The starting design is a 90-residue helical minibinder, and it has no reliably predicted way of sitting on its target, a STAS domain protein from Desulfuromonadia. All structures and outcomes here come from computation, and none has been measured in an experiment.

The starting binder sequence: MKKSKEELIDEYAEIMIKGFDLFEEIFRRNGNESEEKFKFYRPLKKNPKEFLKYAYDSFGEESIKEAVEDFIDAMLNVSERQIKKLKKKQ

The target sequence: MSGLTIERKHGGDSGERYVLGVGGDLTIPFAGEFRGALLEALDQAGSVEVDVSGVSAVDITGLQLLCSAHRAACTRQKGFFLTGRDNPVFAESVGLAGFERHVGCSRDVGKNCIWIGGDE

Co-folded model of the target and the binder:
Amino acid sequence: MSGLTIERKHGGDSGERYVLGVGGDLTIPFAGEFRGALLEALDQAGSVEVDVSGVSAVDITGLQLLCSAHRAACTRQKGFFLTGRDNPVFAESVGLAGFERHVGCSRDVGKNCIWIGGDE
Amino acid sequence: MKKSKEELIDEYAEIMIKGFDLFEEIFRRNGNESEEKFKFYRPLKKNPKEFLKYAYDSFGEESIKEAVEDFIDAMLNVSERQIKKLKKKQ
Repeated sequence: MSGLTIERKHGGDSGERYVLGVGGDLTIPFAGEFRGALLEALDQAGSVEVDVSGVSAVDITGLQLLCSAHRAACTRQKGFFLTGRDNPVFAESVGLAGFERHVGCSRDVGKNCIWIGGDE
Repeated sequence: MKKSKEELIDEYAEIMIKGFDLFEEIFRRNGNESEEKFKFYRPLKKNPKEFLKYAYDSFGEESIKEAVEDFIDAMLNVSERQIKKLKKKQ
């Protein structure tokens, strides 16, 4: 399978969470589509979840978009959560890229960095 | 006078390439001759402007600085893990 797939759902008890189920290639050729989905989700809900359990390939662009979206959510005082991180393809790429962190970045007031939990 | 989008992208791309080369050299000098840990970055080093253009277009000019900061921090993390690994083998 090639290409990016995005499934859009509302979650949470009262539908306050916007869920993006991401599959396939989270890579630079599809970054525009992913960017659009992230911005749409941030506009529509107080909390965004990105589920990467279906991702089959990811590159540094995909990882950076997630980091940038997290920062945008923090600026807008919205929740941002990354789920499905135990996906072996995704987890290996995060580790190879060095994106896992043990503490949040300086902009993450609540230490809600989406990369926390990537212990070696 | 403010730098153009293209000038800013060119400058940060040069920084990313130099940073990657420096970290590769540090690994080589510490007895790690494998390039496998940097294979993830090799396509980016070949065409860093496309990556930076996406960062700029996605979240604005400030995001280029943040993307490069993330890149440097990630490379430092990889370097620290490799050094710890080598010390364990001694």

Each candidate is made by mutating the current lead, the best binder design so far, which at first is the starting design.

What does Asp70 to Asn do to the predicted strength of the complex? Nothing notable. Asn70, on the binder's fourth helix, is modelled hydrogen bonding to target Gln64 and Arg101. The amide keeps the shape of aspartate without its charge, but these bonds bring no clear advantage, and the mutation is set aside.

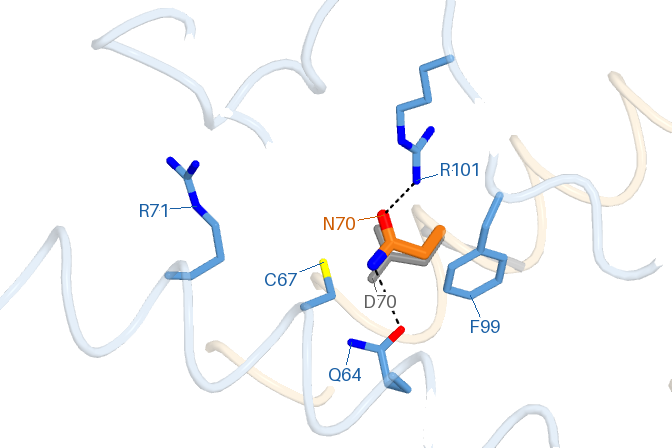
Asp70 to Asn near target Gln64, Arg71 and Arg101, with the old side chain gray, the new one orange and target residues blue. These views use one predicted model apiece and draw its polar contacts as dashes; the description keeps to bonds found in a majority of the models.

Do Asp57 to Glu and Ala74 to Lys cost anything in predicted binding? Yes, some is lost. The first lengthens an acid on the binder's third helix, and the second puts a long, charged side chain on the fourth. Neither this candidate nor the current lead docks convincingly, so contacts cannot explain the loss.

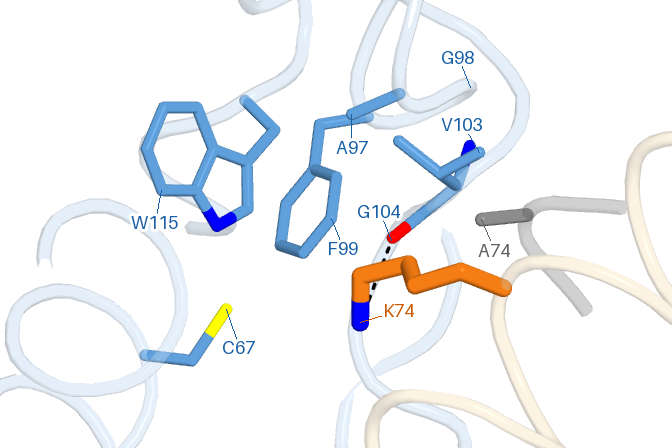
Ala74 to Lys beside target Ala97, Gly98 and Phe99.

Does Tyr54 to Asn improve predicted recognition of the target? Yes, recognition improves. The binder now has a defined placement, with Asn54 on its third helix just brushing target Ala31 and Thr61. Such light contact suggests that the benefit comes from removing a bulky ring, which may let the helix settle. This candidate becomes the current lead.

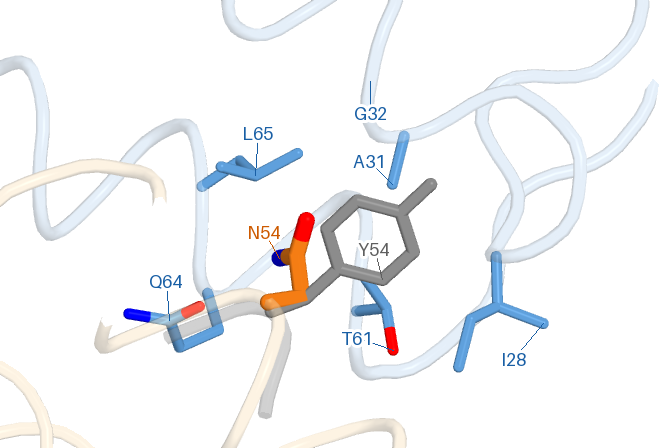
Tyr54 to Asn near target Ala31, Gly32 and Thr61.

Is the candidate with Phe51 to Leu, Asp73 to Asn and Arg81 to Phe predicted to be a stronger or weaker binder than the current lead? Weaker. In the current lead, binder Phe51 rests against target Ile60, Thr61 and Gln64, binder Asp73 grazes target Arg101, and binder Arg81 hydrogen bonds to the backbone of target Gly95. With the mutations, the whole placement becomes uncertain, and none can be blamed alone.

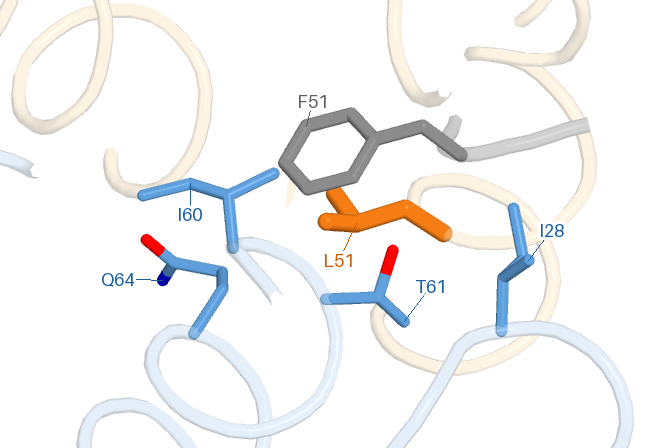
Phe51 to Leu beside target Ile60, Thr61 and Gln64.

For predicted binding, is Phe51 to Val an upgrade or a downgrade? A downgrade. The binder again loses its defined placement. Valine is hydrophobic but short and branched close to the backbone, so it probably cannot reach from the third helix across target Ile60, Thr61 and Gln64 as the ring does.

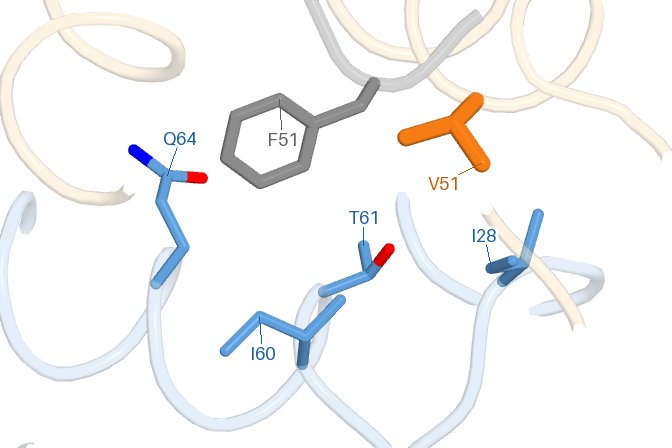
Phe51 to Val with target Ile28, Ile60, Thr61 and Gln64.

What do Tyr41 to Leu and Arg81 to Glu do to the computed strength of the complex? They weaken it. Tyr41, on the binder's second helix, lies against target Ile60 and Ala97 and hydrogen bonds to the latter's backbone. A leucine side chain cannot make that bond, nor can glutamate replace arginine as a donor to target Gly95. Either loss could explain why no dependable placement remains.

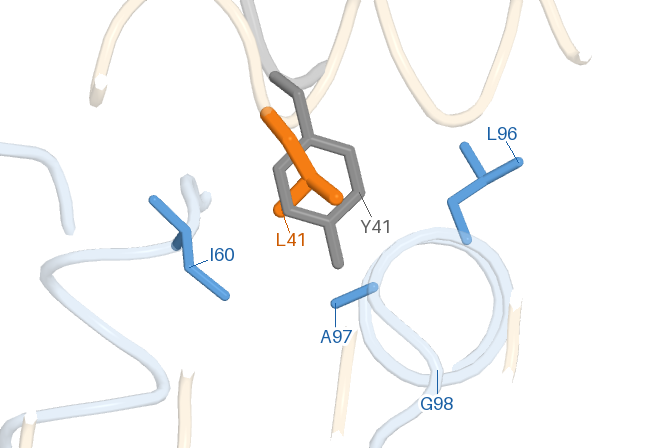
Tyr41 to Leu near target Ile60, Leu96 and Ala97.

Do Glu50 to Pro, Phe51 to Leu and Asn54 to Leu cost anything in expected binding? No, it holds about level. On the binder's third helix, Pro50 still meets target Ile28, and binder Leu51 keeps the ring's partners, so leucine can serve there in this setting. Binder Leu54 makes fuller contact than asparagine, against target Ala31, Arg35 and Leu65. Binder Ser58 gains a hydrogen bond to target Arg35, and binder Glu66 exchanges packing against target Arg107 for a salt bridge to target Arg71. With no net gain, the current lead stays.

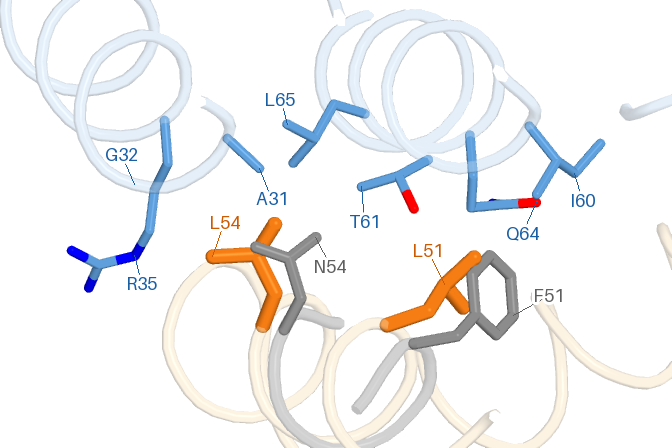
Phe51 to Leu and Asn54 to Leu among target Ala31, Arg35, Ile60 and Leu65.

Do Phe59 to Gly, Ala74 to Ile and Arg81 to Lys improve modelled recognition? No, it worsens, and the placement becomes unreliable. Phe59, in a binder loop, covers target Leu39, Ser68, Ala69 and Ala72, which glycine has no side chain to do. Isoleucine may crowd the spot where binder Ala74 meets target Gly98 and Phe99, and lysine may miss the bond to target Gly95. These possible causes cannot be separated.

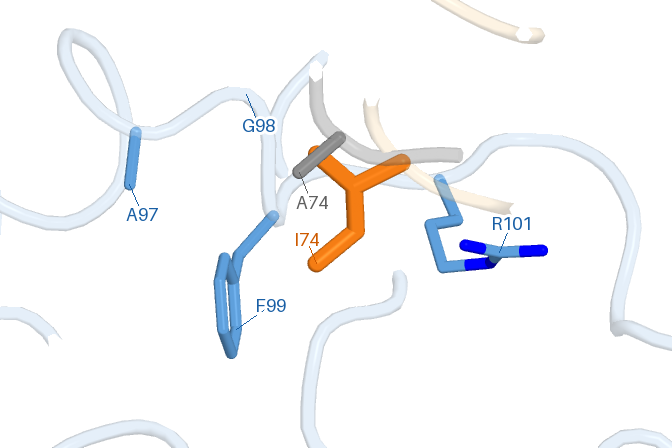
Ala74 to Ile beside target Gly98, Phe99 and Arg101.

With Arg29 to Glu, Asp70 to Asn and Val78 to Ile, is the binder expected to be stronger or weaker than the current lead? Stronger. Binder Ile78 sits against target Gly98, which valine only skims. Binder position 70 trades a salt bridge with target Arg71 for a hydrogen bond to target Gln64, while binder Glu66 moves its salt bridge from target Arg107 to Arg71 and bonds to target Ser68. Position 29, on the binder's first helix, makes no lasting contact either way. Asn70 alone makes little difference in the starting design, so the gain may need the other mutations or the newer background. All three are carried forward.

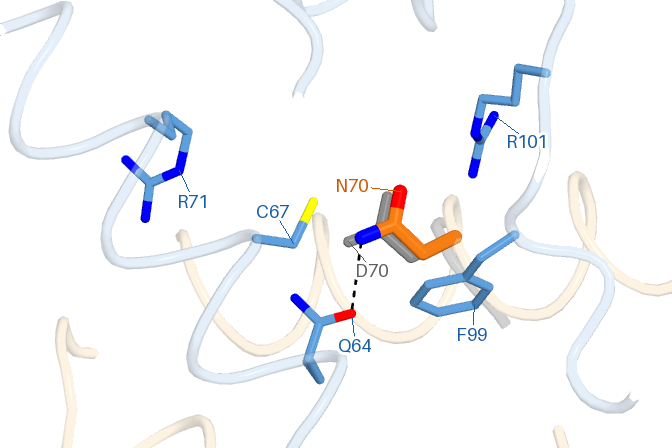
Asp70 to Asn near target Gln64, Cys67 and Arg71.

Is Phe59 to Trp with Glu66 to Gln a predicted upgrade or downgrade? Neither; it is a sideways move. The larger ring keeps target Leu39, Ser68 and Ala72 and adds Ala69. Binder Gln66 gives up the bonds to target Ser68 and Arg71 for a hydrogen bond to the backbone of target Cys67. Gains and losses may cancel, and neither mutation is kept.

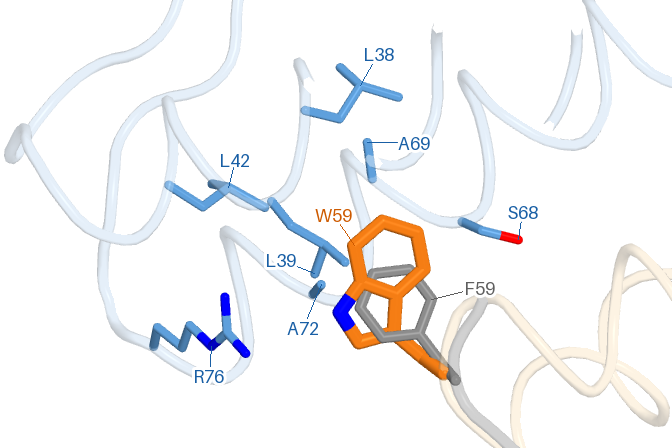
Phe59 to Trp among target Leu39, Ser68, Ala69 and Ala72.

What do Glu36 to Lys and Ser58 to Phe do to the modelled strength of the complex? They strengthen it. Where binder Ser58 touches only target Arg35, phenylalanine also reaches target Leu38, Leu39, Leu65, Ser68 and Ala69, a largely nonpolar patch suited to an aromatic ring. On the second helix, binder Glu36 merely grazes target Leu96, whereas lysine forms a salt bridge with target Glu92. Binder Asp57 also gains a salt bridge to target Arg35. Burial and charge pairing may both contribute, and both mutations enter the current lead.

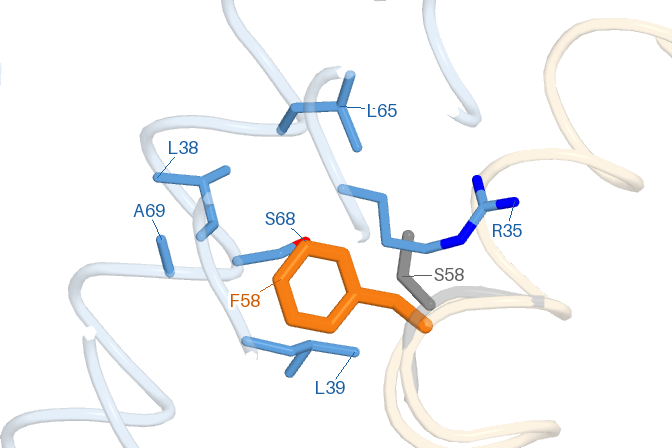
Ser58 to Phe among target Arg35, Leu38, Leu39 and Leu65.

Do Tyr41 to Trp and Glu66 to Asp cost anything in computed binding? Yes, binding drops. Tryptophan keeps the tyrosine's contacts, including the backbone bond to target Ala97, and adds target Phe99. Binder Asp66 retains the salt bridge with target Arg71 but no longer lies against it or bonds to target Ser68, and binder Asn54 leaves target Thr61. The shorter acid is a plausible cause, though the larger ring may also shift the fit.

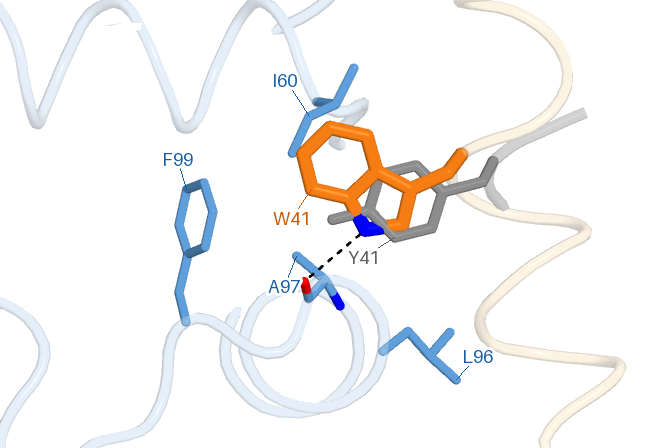
Tyr41 to Trp beside target Ile60, Ala97 and Phe99.

Do Glu50 to Val and Phe71 to Leu confer better predicted recognition? No, it becomes far worse. Binder Val50 still touches target Ile28, and binder Leu71 meets target Phe99 where the ring has no steady partner. New polar contacts form elsewhere, but binder Phe51, Asn54 and Glu66 lose their contacts with target Ile60, Thr61 and Ser68, respectively. The contacts hardly explain so large a drop. Phe71 may support the binder's own fold, or valine may suit the helix poorly.

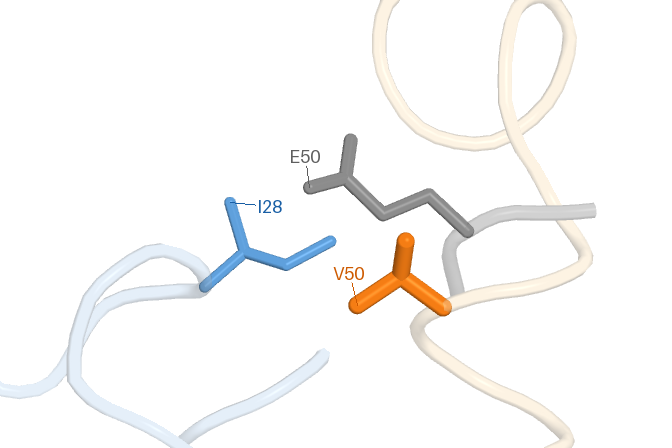
Glu50 to Val next to target Ile28.

Do Asp57 to Ser, Glu66 to Asp and Ala74 to Pro give a stronger or weaker predicted binder than the current lead? Weaker. Serine forfeits the salt bridge to target Arg35, and aspartate pairs with target Arg71 and Arg107 but misses Ser68. Proline, which tends to disrupt helices, loses the alanine's fit against target Gly98 and Phe99. Binder Tyr41 also parts from target Ala97, suggesting a wider shift that new contacts from binder Phe40 and Pro43 do not offset.

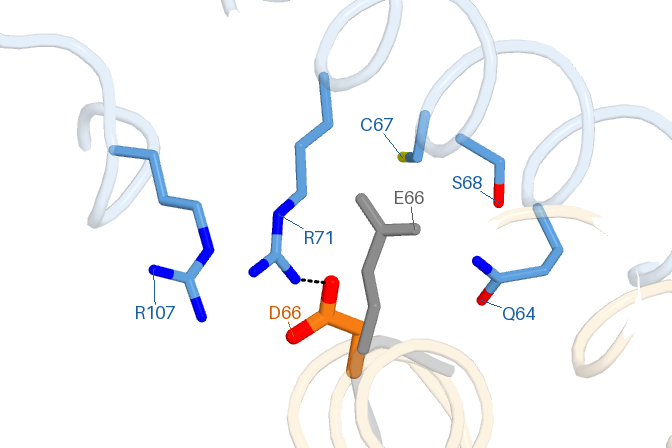
Glu66 to Asp near target Ser68, Arg71 and Arg107.

For modelled binding, is Tyr41 to Asn an upgrade or a downgrade? A large downgrade. Asparagine still touches target Ile60 but neither rests on target Ala97 nor bonds to its backbone. Binder Asn54 moves from target Thr61 to Arg35, and binder Glu66 loses its bond to target Ser68. Because the mutation comes alone, it shows that position 41 matters, probably because tyrosine offers both a broad surface and a far-reaching hydrogen bond donor.

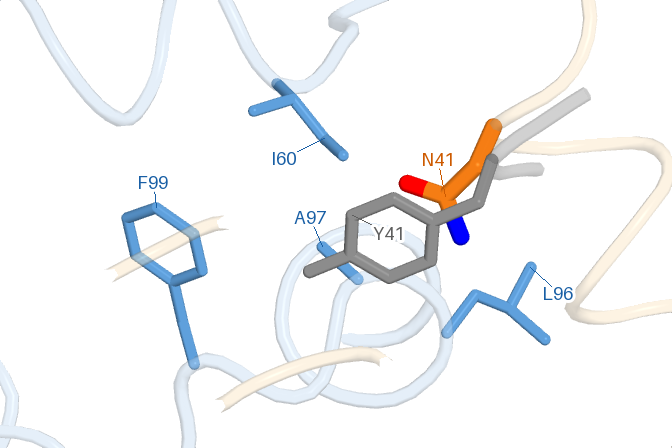
Tyr41 to Asn with target Ile60, Leu96 and Ala97.

What do Tyr41 to Arg and Arg81 to Glu do to the expected strength of the complex? They weaken it. Binder Arg41 bonds to the backbone of target Leu96 and Ala97 but no longer covers target Ile60. Binder Arg81 pairs with target Glu100 in the current lead, whereas glutamate makes no lasting contact, perhaps through repulsion. The salt bridge from binder Asp57 to target Arg35 also goes. Either mutation could be responsible.

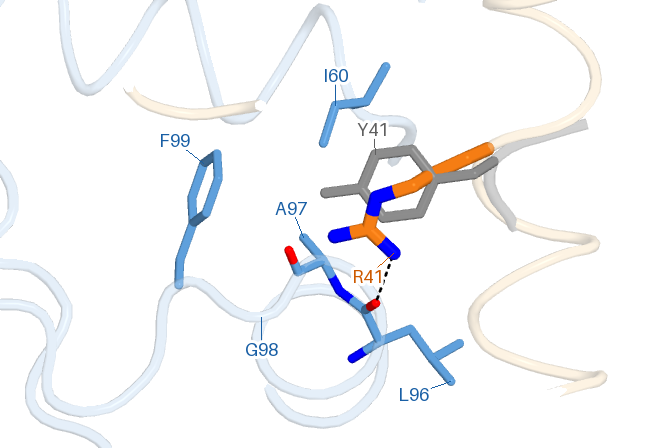
Tyr41 to Arg near target Ile60, Leu96 and Ala97.

Do Asn54 to Tyr and Phe58 to Leu cost anything in predicted binding? Yes, it falls. Binder Tyr54 leans on target Ala31 and Gly32 instead of Thr61, and binder Leu58 keeps most of the ring's patch but misses target Ala69. Binder Glu66 and Ala74 also lose contacts, although binder Phe59 gains some. This agrees with the earlier preference for asparagine over tyrosine, but the smaller side chain at 58 may share the blame.

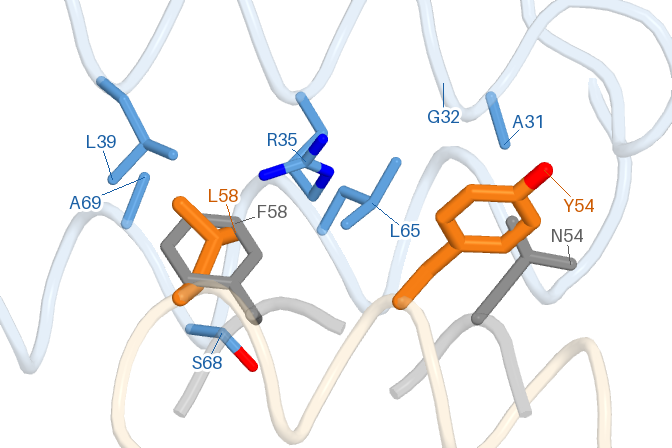
Phe58 to Leu and Asn54 to Tyr among target Ala31, Gly32, Leu39 and Ala69.

Do Phe40 to Tyr, Asn54 to Leu and Glu66 to Gln improve computed recognition? No, it worsens sharply. Binder Phe40 spans target Asp59, Ile60, Ser93, Leu96 and Ala97, while tyrosine keeps only Ser93 and Leu96. Binder Leu54 meets target Ala31 rather than Thr61, and binder Gln66 loses the bonds to target Ser68 and Arg71. Leu54 and Gln66 each appear in an earlier candidate that holds level, which casts suspicion on the added hydroxyl at 40 without isolating it.

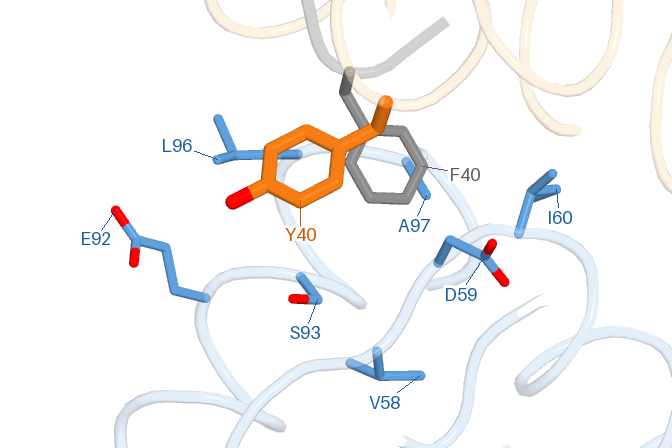
Phe40 to Tyr among target Asp59, Ile60, Ser93 and Leu96.

Is the candidate with Lys2 to Pro and Lys37 to Thr predicted to bind more strongly or more weakly than the current lead? More strongly. On the second helix, binder Lys37 rests against target Leu96, whereas threonine hydrogen bonds to that residue's backbone. Binder Arg81 also regains its backbone bond to target Gly95. Binder position 2, in a loop, has no steady target contact either way, so Thr37 is the likelier contributor, though it is not tested alone. Both mutations are kept.

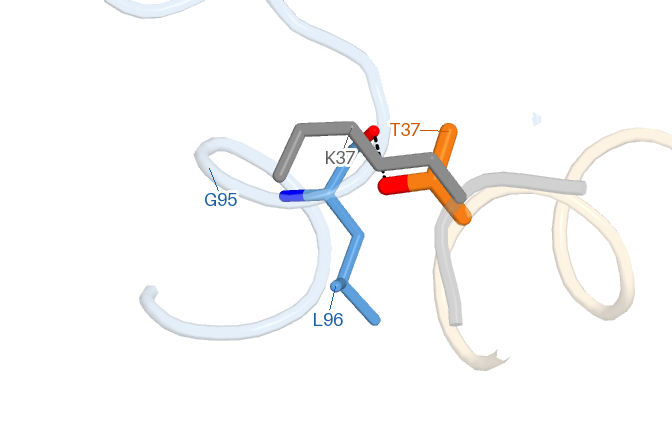
Lys37 to Thr beside target Gly95 and Leu96.

This candidate is the best overall, with a confidently modelled interface and far better predicted binding than the starting design. It carries Lys2 to Pro, Arg29 to Glu, Glu36 to Lys, Lys37 to Thr, Tyr54 to Asn, Ser58 to Phe, Asp70 to Asn and Val78 to Ile.

Its sequence: MPKSKEELIDEYAEIMIKGFDLFEEIFRENGNESEKTFKFYRPLKKNPKEFLKNAYDFFGEESIKEAVENFIDAMLNISERQIKKLKKKQ

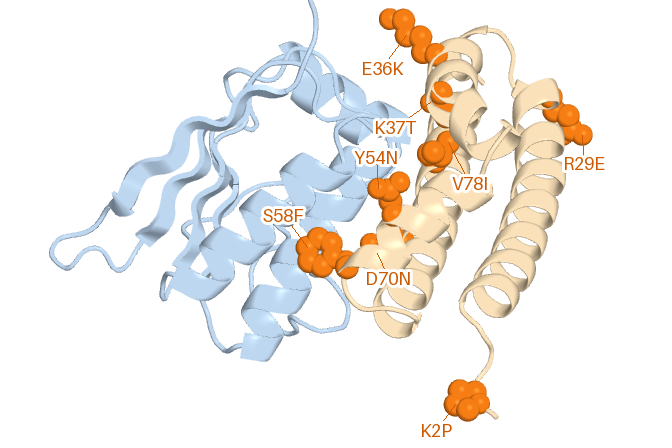
The whole final complex, with the target pale blue, the binder pale orange and side chains that differ from the start as orange spheres.

Against this target, the predictions favor aromatic side chains over the nonpolar patches. Binder Phe40 and Tyr41 cover target Ile60 and Ala97, with the tyrosine also bonding to the backbone. Binder Phe51 lies across target Ile60, Thr61 and Gln64, and binder Phe58 fills the patch around target Leu38, Leu39 and Leu65, with binder Phe59 nearby on target Ala72. Around these rings, the favored binder has a modest asparagine at 54, a small alanine at 74 and an isoleucine at 78, the last two against target Gly98.

The predictions also favor matched polar partners. Binder Lys36, Asp57, Glu62, Glu66 and Glu80 pair with target Glu92, Arg35, Arg107, Arg71 and Arg101, respectively. Binder Asn70 bonds to target Gln64, while binder Thr37, Asn77 and Arg81 bond to the target backbone from Gly95 to Glu100.

The clearest things to avoid, each isolated by a single mutation, are asparagine at binder position 41, valine at 51 and tyrosine at 54. With less certainty, because they come with other mutations, the predictions also disfavor tyrosine at 40, glycine at 59, a shortened acid at 66, a large residue or proline at 74, an acid at 81, and valine at 50 combined with leucine at 71.